# Reading the interface of a minibinder against excinuclease ABC subunit B

The starting design is an 86-residue minibinder that sits mainly against helices of its target, excinuclease ABC subunit B from Aliiroseovarius.

Target sequence: MFTASNQRLAAIGISLALLGACATPQKQCIARETAEYRAVSAQIKKLEETSARGYALHRQTIPYTDTRICRVKGKEPFLCPRTRFRTIETPVSVDMGDVRKKLERLKAQRVKLSPSAAAARDACIRAYPE

Starting binder sequence: QPYSFYLDYDEYEDIADDYGFSSAQALKEFLADHGIDGYFESQDAFRAMLQKVKDSGDKLARNLAYAQAENFDDDMAEDLFDVLAN

The two are predicted to dock like this:
């Protein structure tokens, strides 16, 4: 039993669904125009977790070497070393008063950013309707 | 304290898509032109790059710097917010 025409339509439908799952121009626009607001929001979340926990996690970025498949145009793929960076977290004591002061400043910054982020999101929706 | 402000190759393609660059190479050229993507031998060198981005008034360059903040250590994140936000 062979249903080639149904398979063609199903393949097209699957491809369109997969394309629809990729980042759209609207999502790309929103990502660009709200990046600062989202970065501030992430830092606020980190400090709120620190406040609830009672101690901080100090993050450090350290280098390490791994092996990746490198692809150069016109050559067979090959294994090559690559320097990568990873974050480690270490528990540390922090002054909770300092945490609260940082959190207050970041929340004030987020309030200042909120109207422009909202306006930018709305402009992205108008420019790239889905 | 040296700072590394790089993306790996897979992240460049994702960020290029998110920010509307035609390719990962176009993003790399943009970052190089603004001095954003690189290795900084000192905190002062990193802060100097961030100050240049802030002074340029280039919203896209600033937004790309912020996009990395989630992935960096506390010292880099503090420097980033200290310069770009204040």

Binder N63 and Y66 in helix 4, with A77 and F81 in helix 5, lie along the target from R32 to Q43. Binder Y19 rests at one end of this stretch, while binder D74 and E78 form salt bridges with target K46 and K102. All structures and outcomes here are computed predictions, plausible but not confirmed by measurement.

## 1. A69K

Binder A69, in helix 4, grazes target A39 and Q43. What happens when a lysine takes its place?

Result: The design is predicted to bind far worse, and no reliable bound arrangement emerges. A long, charged side chain probably does not fit where the helices meet.

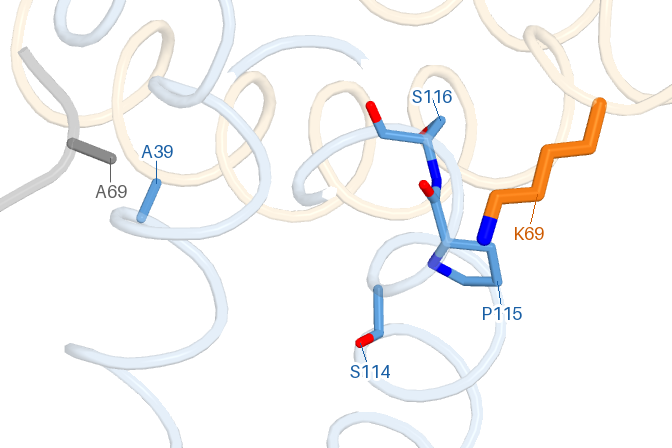
A69K is shown with the old side chain in gray, the new one in orange, and target A39, S114, P115 and S116 in blue. These views use one predicted model apiece and draw its polar contacts as dashes; some don't hold up in repeat predictions, and the text doesn't count them.

## 2. Y19F

In helix 1, binder Y19 lies against target A31 and R32, with a backbone hydrogen bond to R32. What does removing its hydroxyl do?

Result: Predicted affinity decreases sharply, and the binder's placement becomes uncertain. Phenylalanine keeps the ring, so the hydroxyl seems to help seat this version of the binder.

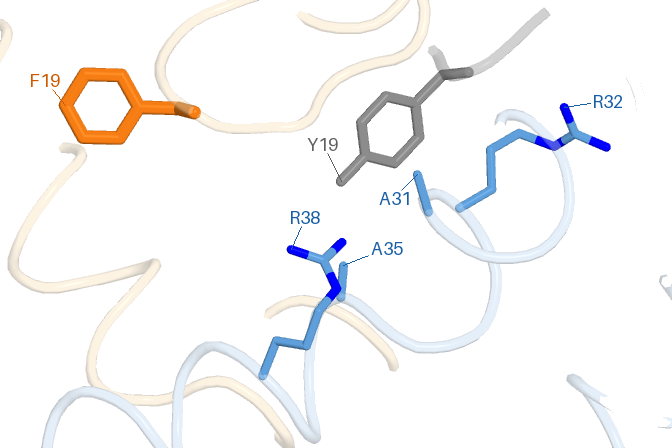
Y19F appears with target A31, R32, A35 and R38.

## 3. Y66S

Binder Y66, in helix 4, covers target A35, E36 and A39 and hydrogen-bonds to E36. How does a serine compare?

Result: The swap is predicted to impair binding severely, leaving no dependable pose. Serine has a hydroxyl too, but likely lacks the bulk to cover the two target alanines.

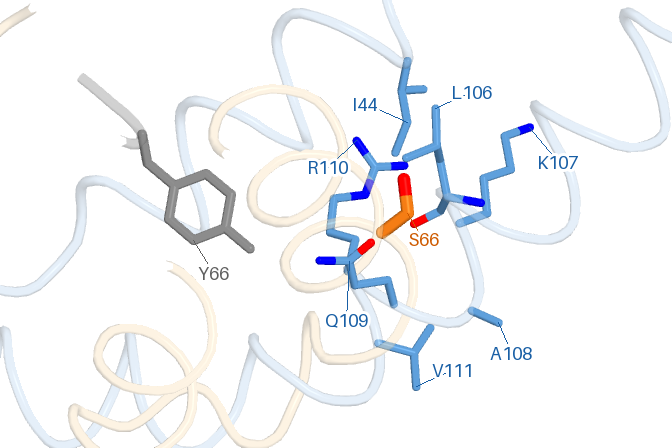
Y66S is drawn with target residues including I44, L106 and Q109.

## 4. Y9D

Binder Y9, in helix 1, has no lasting contact with the target. What follows from making it an aspartate?

Result: Predicted affinity increases greatly, making this the best design so far. D9 has no lasting contact either, so direct contacts do not explain the gain. Elsewhere, binder Y19 trades its backbone hydrogen bond to target R32 for a bond to the backbone of target A31.

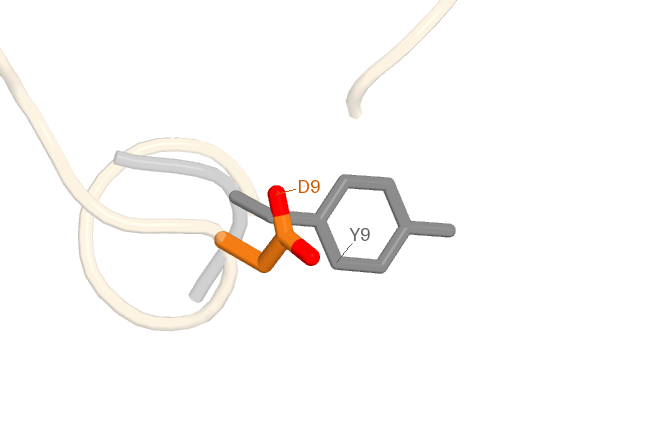
Y9D is shown with no target residue near enough to draw.

## 5. Y19F

With Y9D carried forward, binder Y19 rests on target A31 and R32 and hydrogen-bonds to the A31 backbone and target R38. How does phenylalanine fare here?

Result: This design is predicted to bind much worse, with no clear placement on the target. Losing the hydroxyl's hydrogen bonds is a plausible cause.

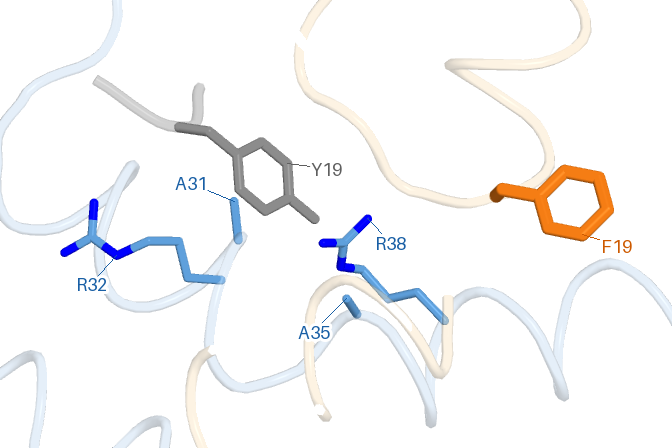
Target A31, R32, A35 and R38 accompany Y19F.

## 6. A85S

Binder A85, in helix 5, brushes target E36 and Q109. What does adding a hydroxyl do?

Result: The swap is predicted to improve binding and is kept. S85 hydrogen-bonds to both residues, suggesting that a small polar group suits this spot. Binder D17 also gains a bond to the target C22 backbone, while binder Y66 loses its bond to E36 and binder K59 its salt bridge to target E33.

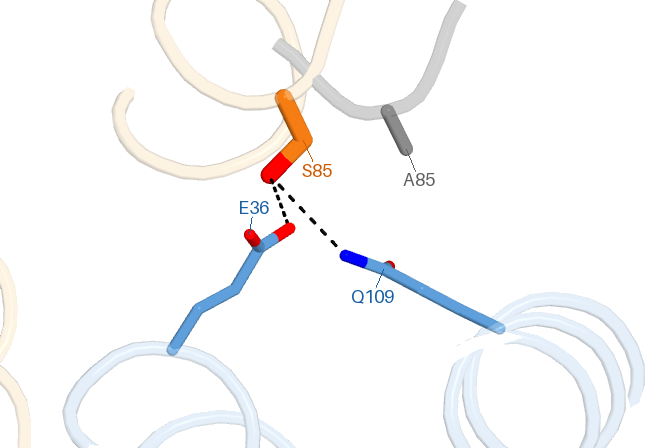
A85S appears with target E36 and Q109.

## 7. Y19F

In the Y9D/A85S design, binder Y19 keeps its contacts with target A31, R32 and R38. What does phenylalanine do in this setting?

Result: Predicted affinity decreases steeply, and the pose is again unreliable. The serine at position 85 apparently cannot make up for the missing tyrosine hydroxyl.

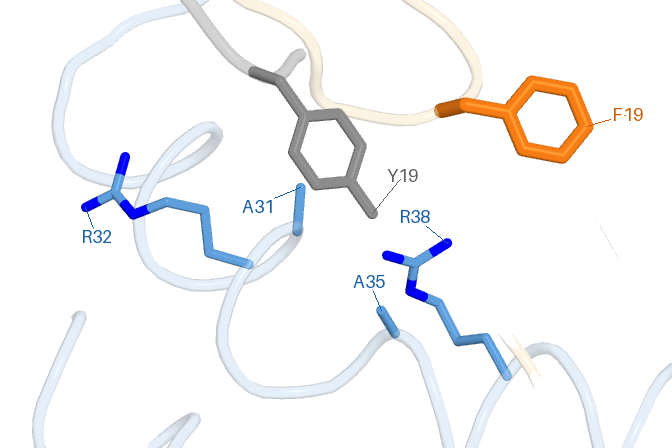
Y19F is drawn beside target A31, R32, A35 and R38.

## 8. D8T

Binder D8, in a loop, has no persistent target contact in the best design so far. What changes with threonine?

Result: Predicted affinity stays about level, and the swap is not kept. T8 only skims target R59, F85 and T87, probably too lightly to matter.

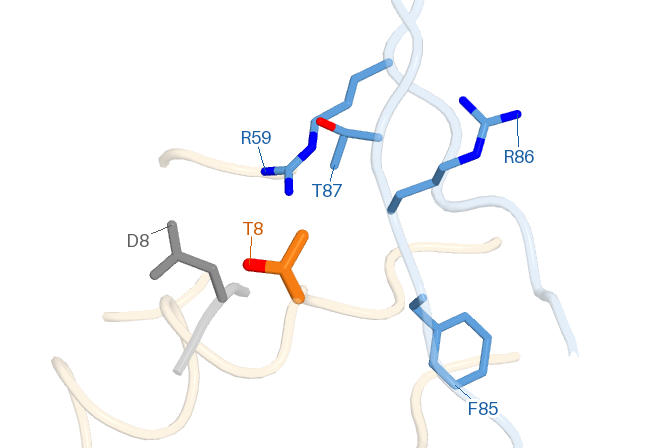
D8T is shown with target R59, F85, R86 and T87.

## 9. A77K

Binder A77, in helix 5, sits against target Q43. How does lysine behave there?

Result: The design is predicted to bind far worse. K77 brings positive charge close to target K46, and binder F72 loses its backbone hydrogen bond to that residue. Repulsion, perhaps with crowding, is the likely reason.

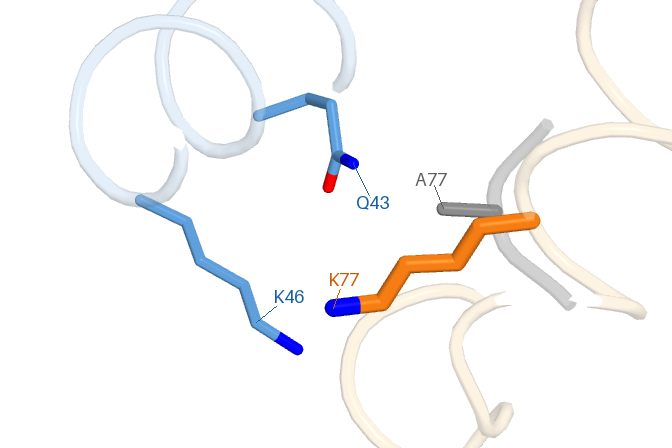
A77K appears beside target Q43 and K46.

## 10. E78K

Binder E78, in helix 5, now leans on target K102 and forms a salt bridge with target R105. What does reversing its charge do?

Result: The swap is predicted to impair binding. K78 scarcely reaches R105, and binder D74 shifts its salt bridge from target K46 to K102. This basic patch probably disfavors another positive charge.

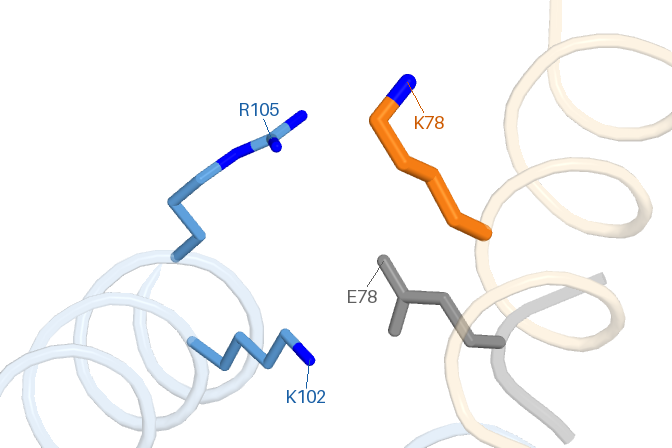
E78K is drawn with target K102 and R105.

## 11. N71F

Binder N71, in helix 4, makes faint contact with target R59. What happens with an aromatic ring in its place?

Result: Predicted affinity increases, so Y9D/N71F/A85S becomes the best design so far. F71 settles against R59, plausibly because a flat ring offers arginine a broad surface. Binder Y6 and E70 gain backbone hydrogen bonds to target R59 and K46, respectively, and binder D74 now meets target L47.

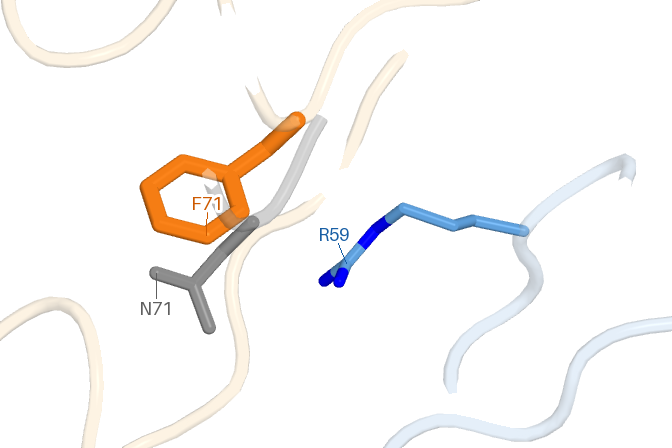
N71F is shown beside target R59.

## 12. D8S

Binder D8 now lightly touches target R59, T61, F85, R86 and T87. What does serine do in this loop?

Result: The design is predicted to bind about as well, and D8 stays. S8 rests against target R86, but as with threonine, the contact seems to add little.

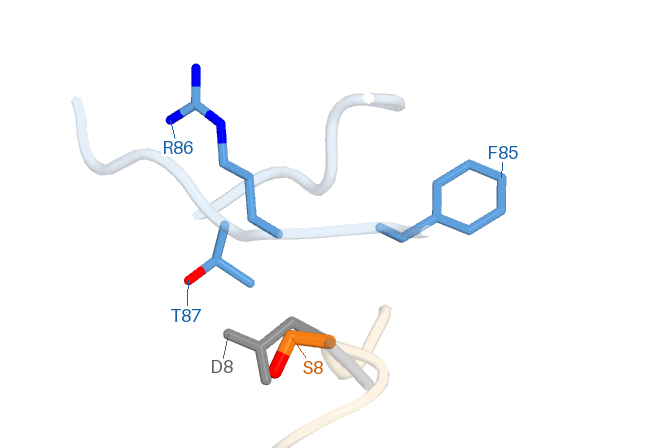
D8S appears with target F85, R86 and T87.

## 13. D17Y

Binder D17, in helix 1, grazes target A21, C22, A23, K27 and Q28. How does the larger tyrosine compare?

Result: Predicted binding is essentially unchanged, so the swap is set aside. Y17 lies along the target loop from A21 to A23, and its backbone hydrogen-bonds to that of A23. The contacts alone do not explain why no gain follows.

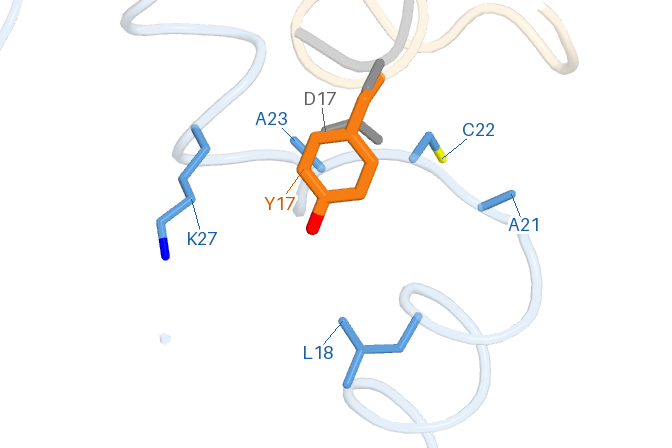
D17Y is drawn with target L18, A21, C22, A23 and K27.

## 14. E78K

Binder E78 still meets target K102 and pairs with target R105. With N71F present, what does lysine do here?

Result: The design is predicted to bind worse. K78 holds no stable contact, and binder D74 loses its hydrogen bond to target Q43 and its salt bridge to target K46. Charge repulsion again seems likely.

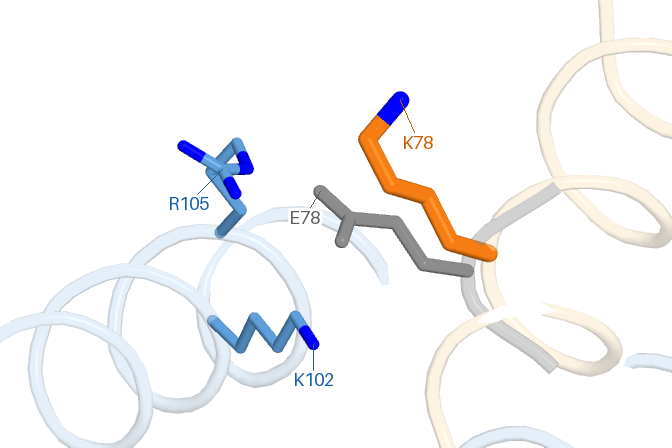
Target K102 and R105 accompany E78K.

## 15. E78Q

Glutamine has nearly the shape of binder E78 but no charge. How does it fare beside target K102 and R105?

Result: Predicted affinity barely moves, and E78 is retained. Q78 stays against K102 without the R105 salt bridge. This suggests that lysine's cost comes from adding positive charge more than from breaking the pair.

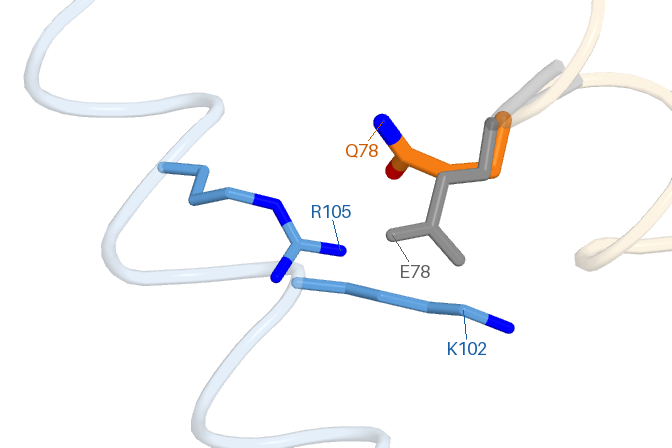
E78Q is shown with target K102 and R105.

## 16. Y19F

In the Y9D/N71F/A85S design, binder Y19 lies on target A31 and R32, with hydrogen bonds to both and to target R38. What does removing the hydroxyl do?

Result: This time the design is predicted to bind about equally well, though Y19 stays. F19 keeps the packing and backbone hydrogen bond with R32. Only N71F separates this from design 7, so the contacts gained with it may make the hydroxyl dispensable.

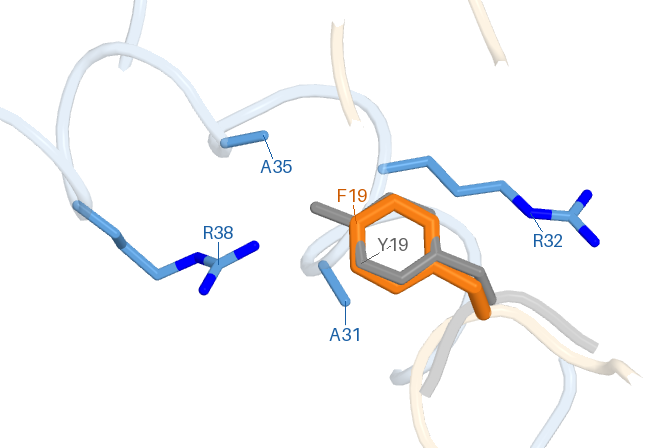
Y19F appears alongside target A31, R32, A35 and R38.

## 17. L60G

Binder L60, in helix 4, just reaches target R32. What follows when glycine removes the side chain?

Result: Little changes in predicted affinity, and the swap is not adopted. G60 has no lasting contact, while binder N63 now rests on R32. The leucine appears to contribute little to the interface.

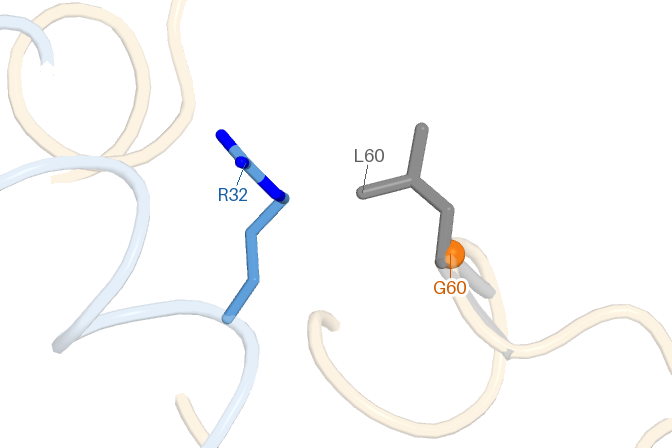
L60G is drawn with target R32.

## 18. E78S

Binder E78 reaches target K102 and R105 with a fairly long side chain. How does a short serine compare?

Result: Predicted binding holds roughly steady, and E78 remains. S78 only brushes K102, so neither length nor negative charge seems essential here.

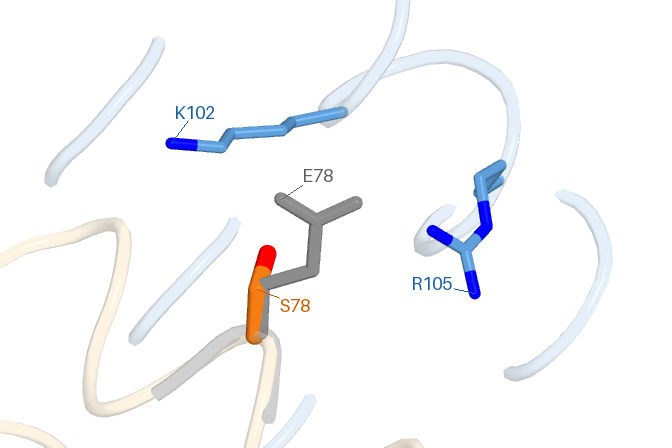
E78S appears with target K102 and R105.

## 19. D9I

Binder D9, in helix 1, now sits against target R84 and hydrogen-bonds to the backbone of target F85. What does a nonpolar isoleucine do?

Result: The swap is predicted to leave binding about the same and is not kept. I9 makes no persistent target contact, which suggests that Y9D helps mainly by removing tyrosine.

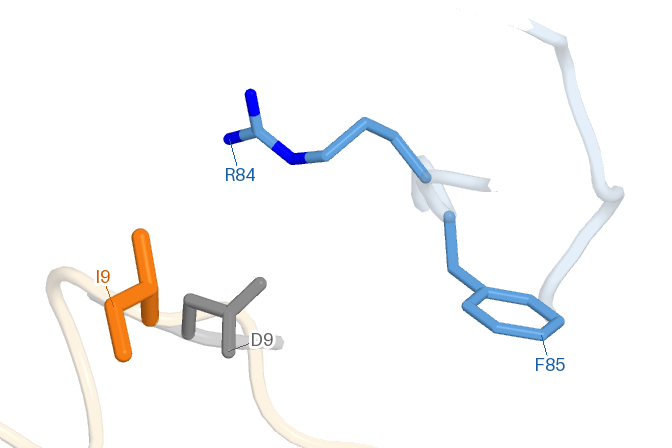
D9I is shown with target R84 and F85.

## What this target wants from a binder

The best design overall is design 11, Y9D/N71F/A85S, which has a confidently modelled interface and is predicted to bind far better than the start.

Final binder sequence: QPYSFYLDDDEYEDIADDYGFSSAQALKEFLADHGIDGYFESQDAFRAMLQKVKDSGDKLARNLAYAQAEFFDDDMAEDLFDVLSN

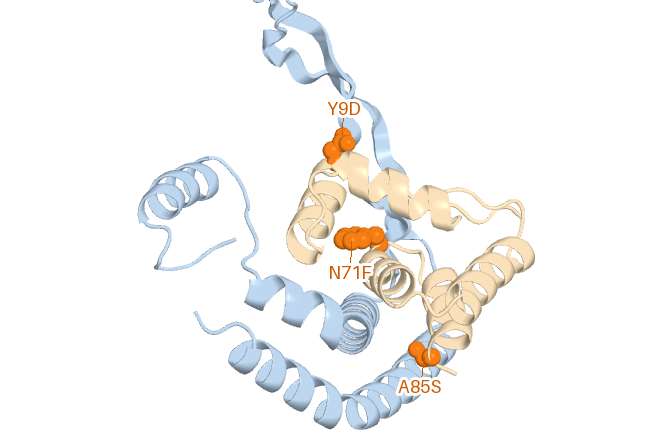
The whole final complex shows the target in pale blue, the binder in pale orange, and the side chains that differ from the start as orange spheres.

The predictions favor aromatic side chains along the alanine-rich target helix. Binder Y66 covers target A35 and A39, where serine is a poor substitute. Binder F81 covers target A39, V40, Q43 and L106, although no swap tests it. At binder position 19, tyrosine is the safer choice, since phenylalanine is tolerated only with N71F present.

Around this core, the predictions favor a ring at binder position 71 against target R59, and a small hydrogen-bonding serine at position 85 for target E36 and Q109. Aspartate and isoleucine both serve at binder position 9, whereas tyrosine appears unfavorable.

Lysine is best avoided at binder positions 69 and 77, where alanine fits, and at 78, where glutamate, glutamine and serine are all accepted beside target K102 and R105. The swaps at binder positions 8, 17 and 60 leave predicted affinity about the same, even when they add contacts.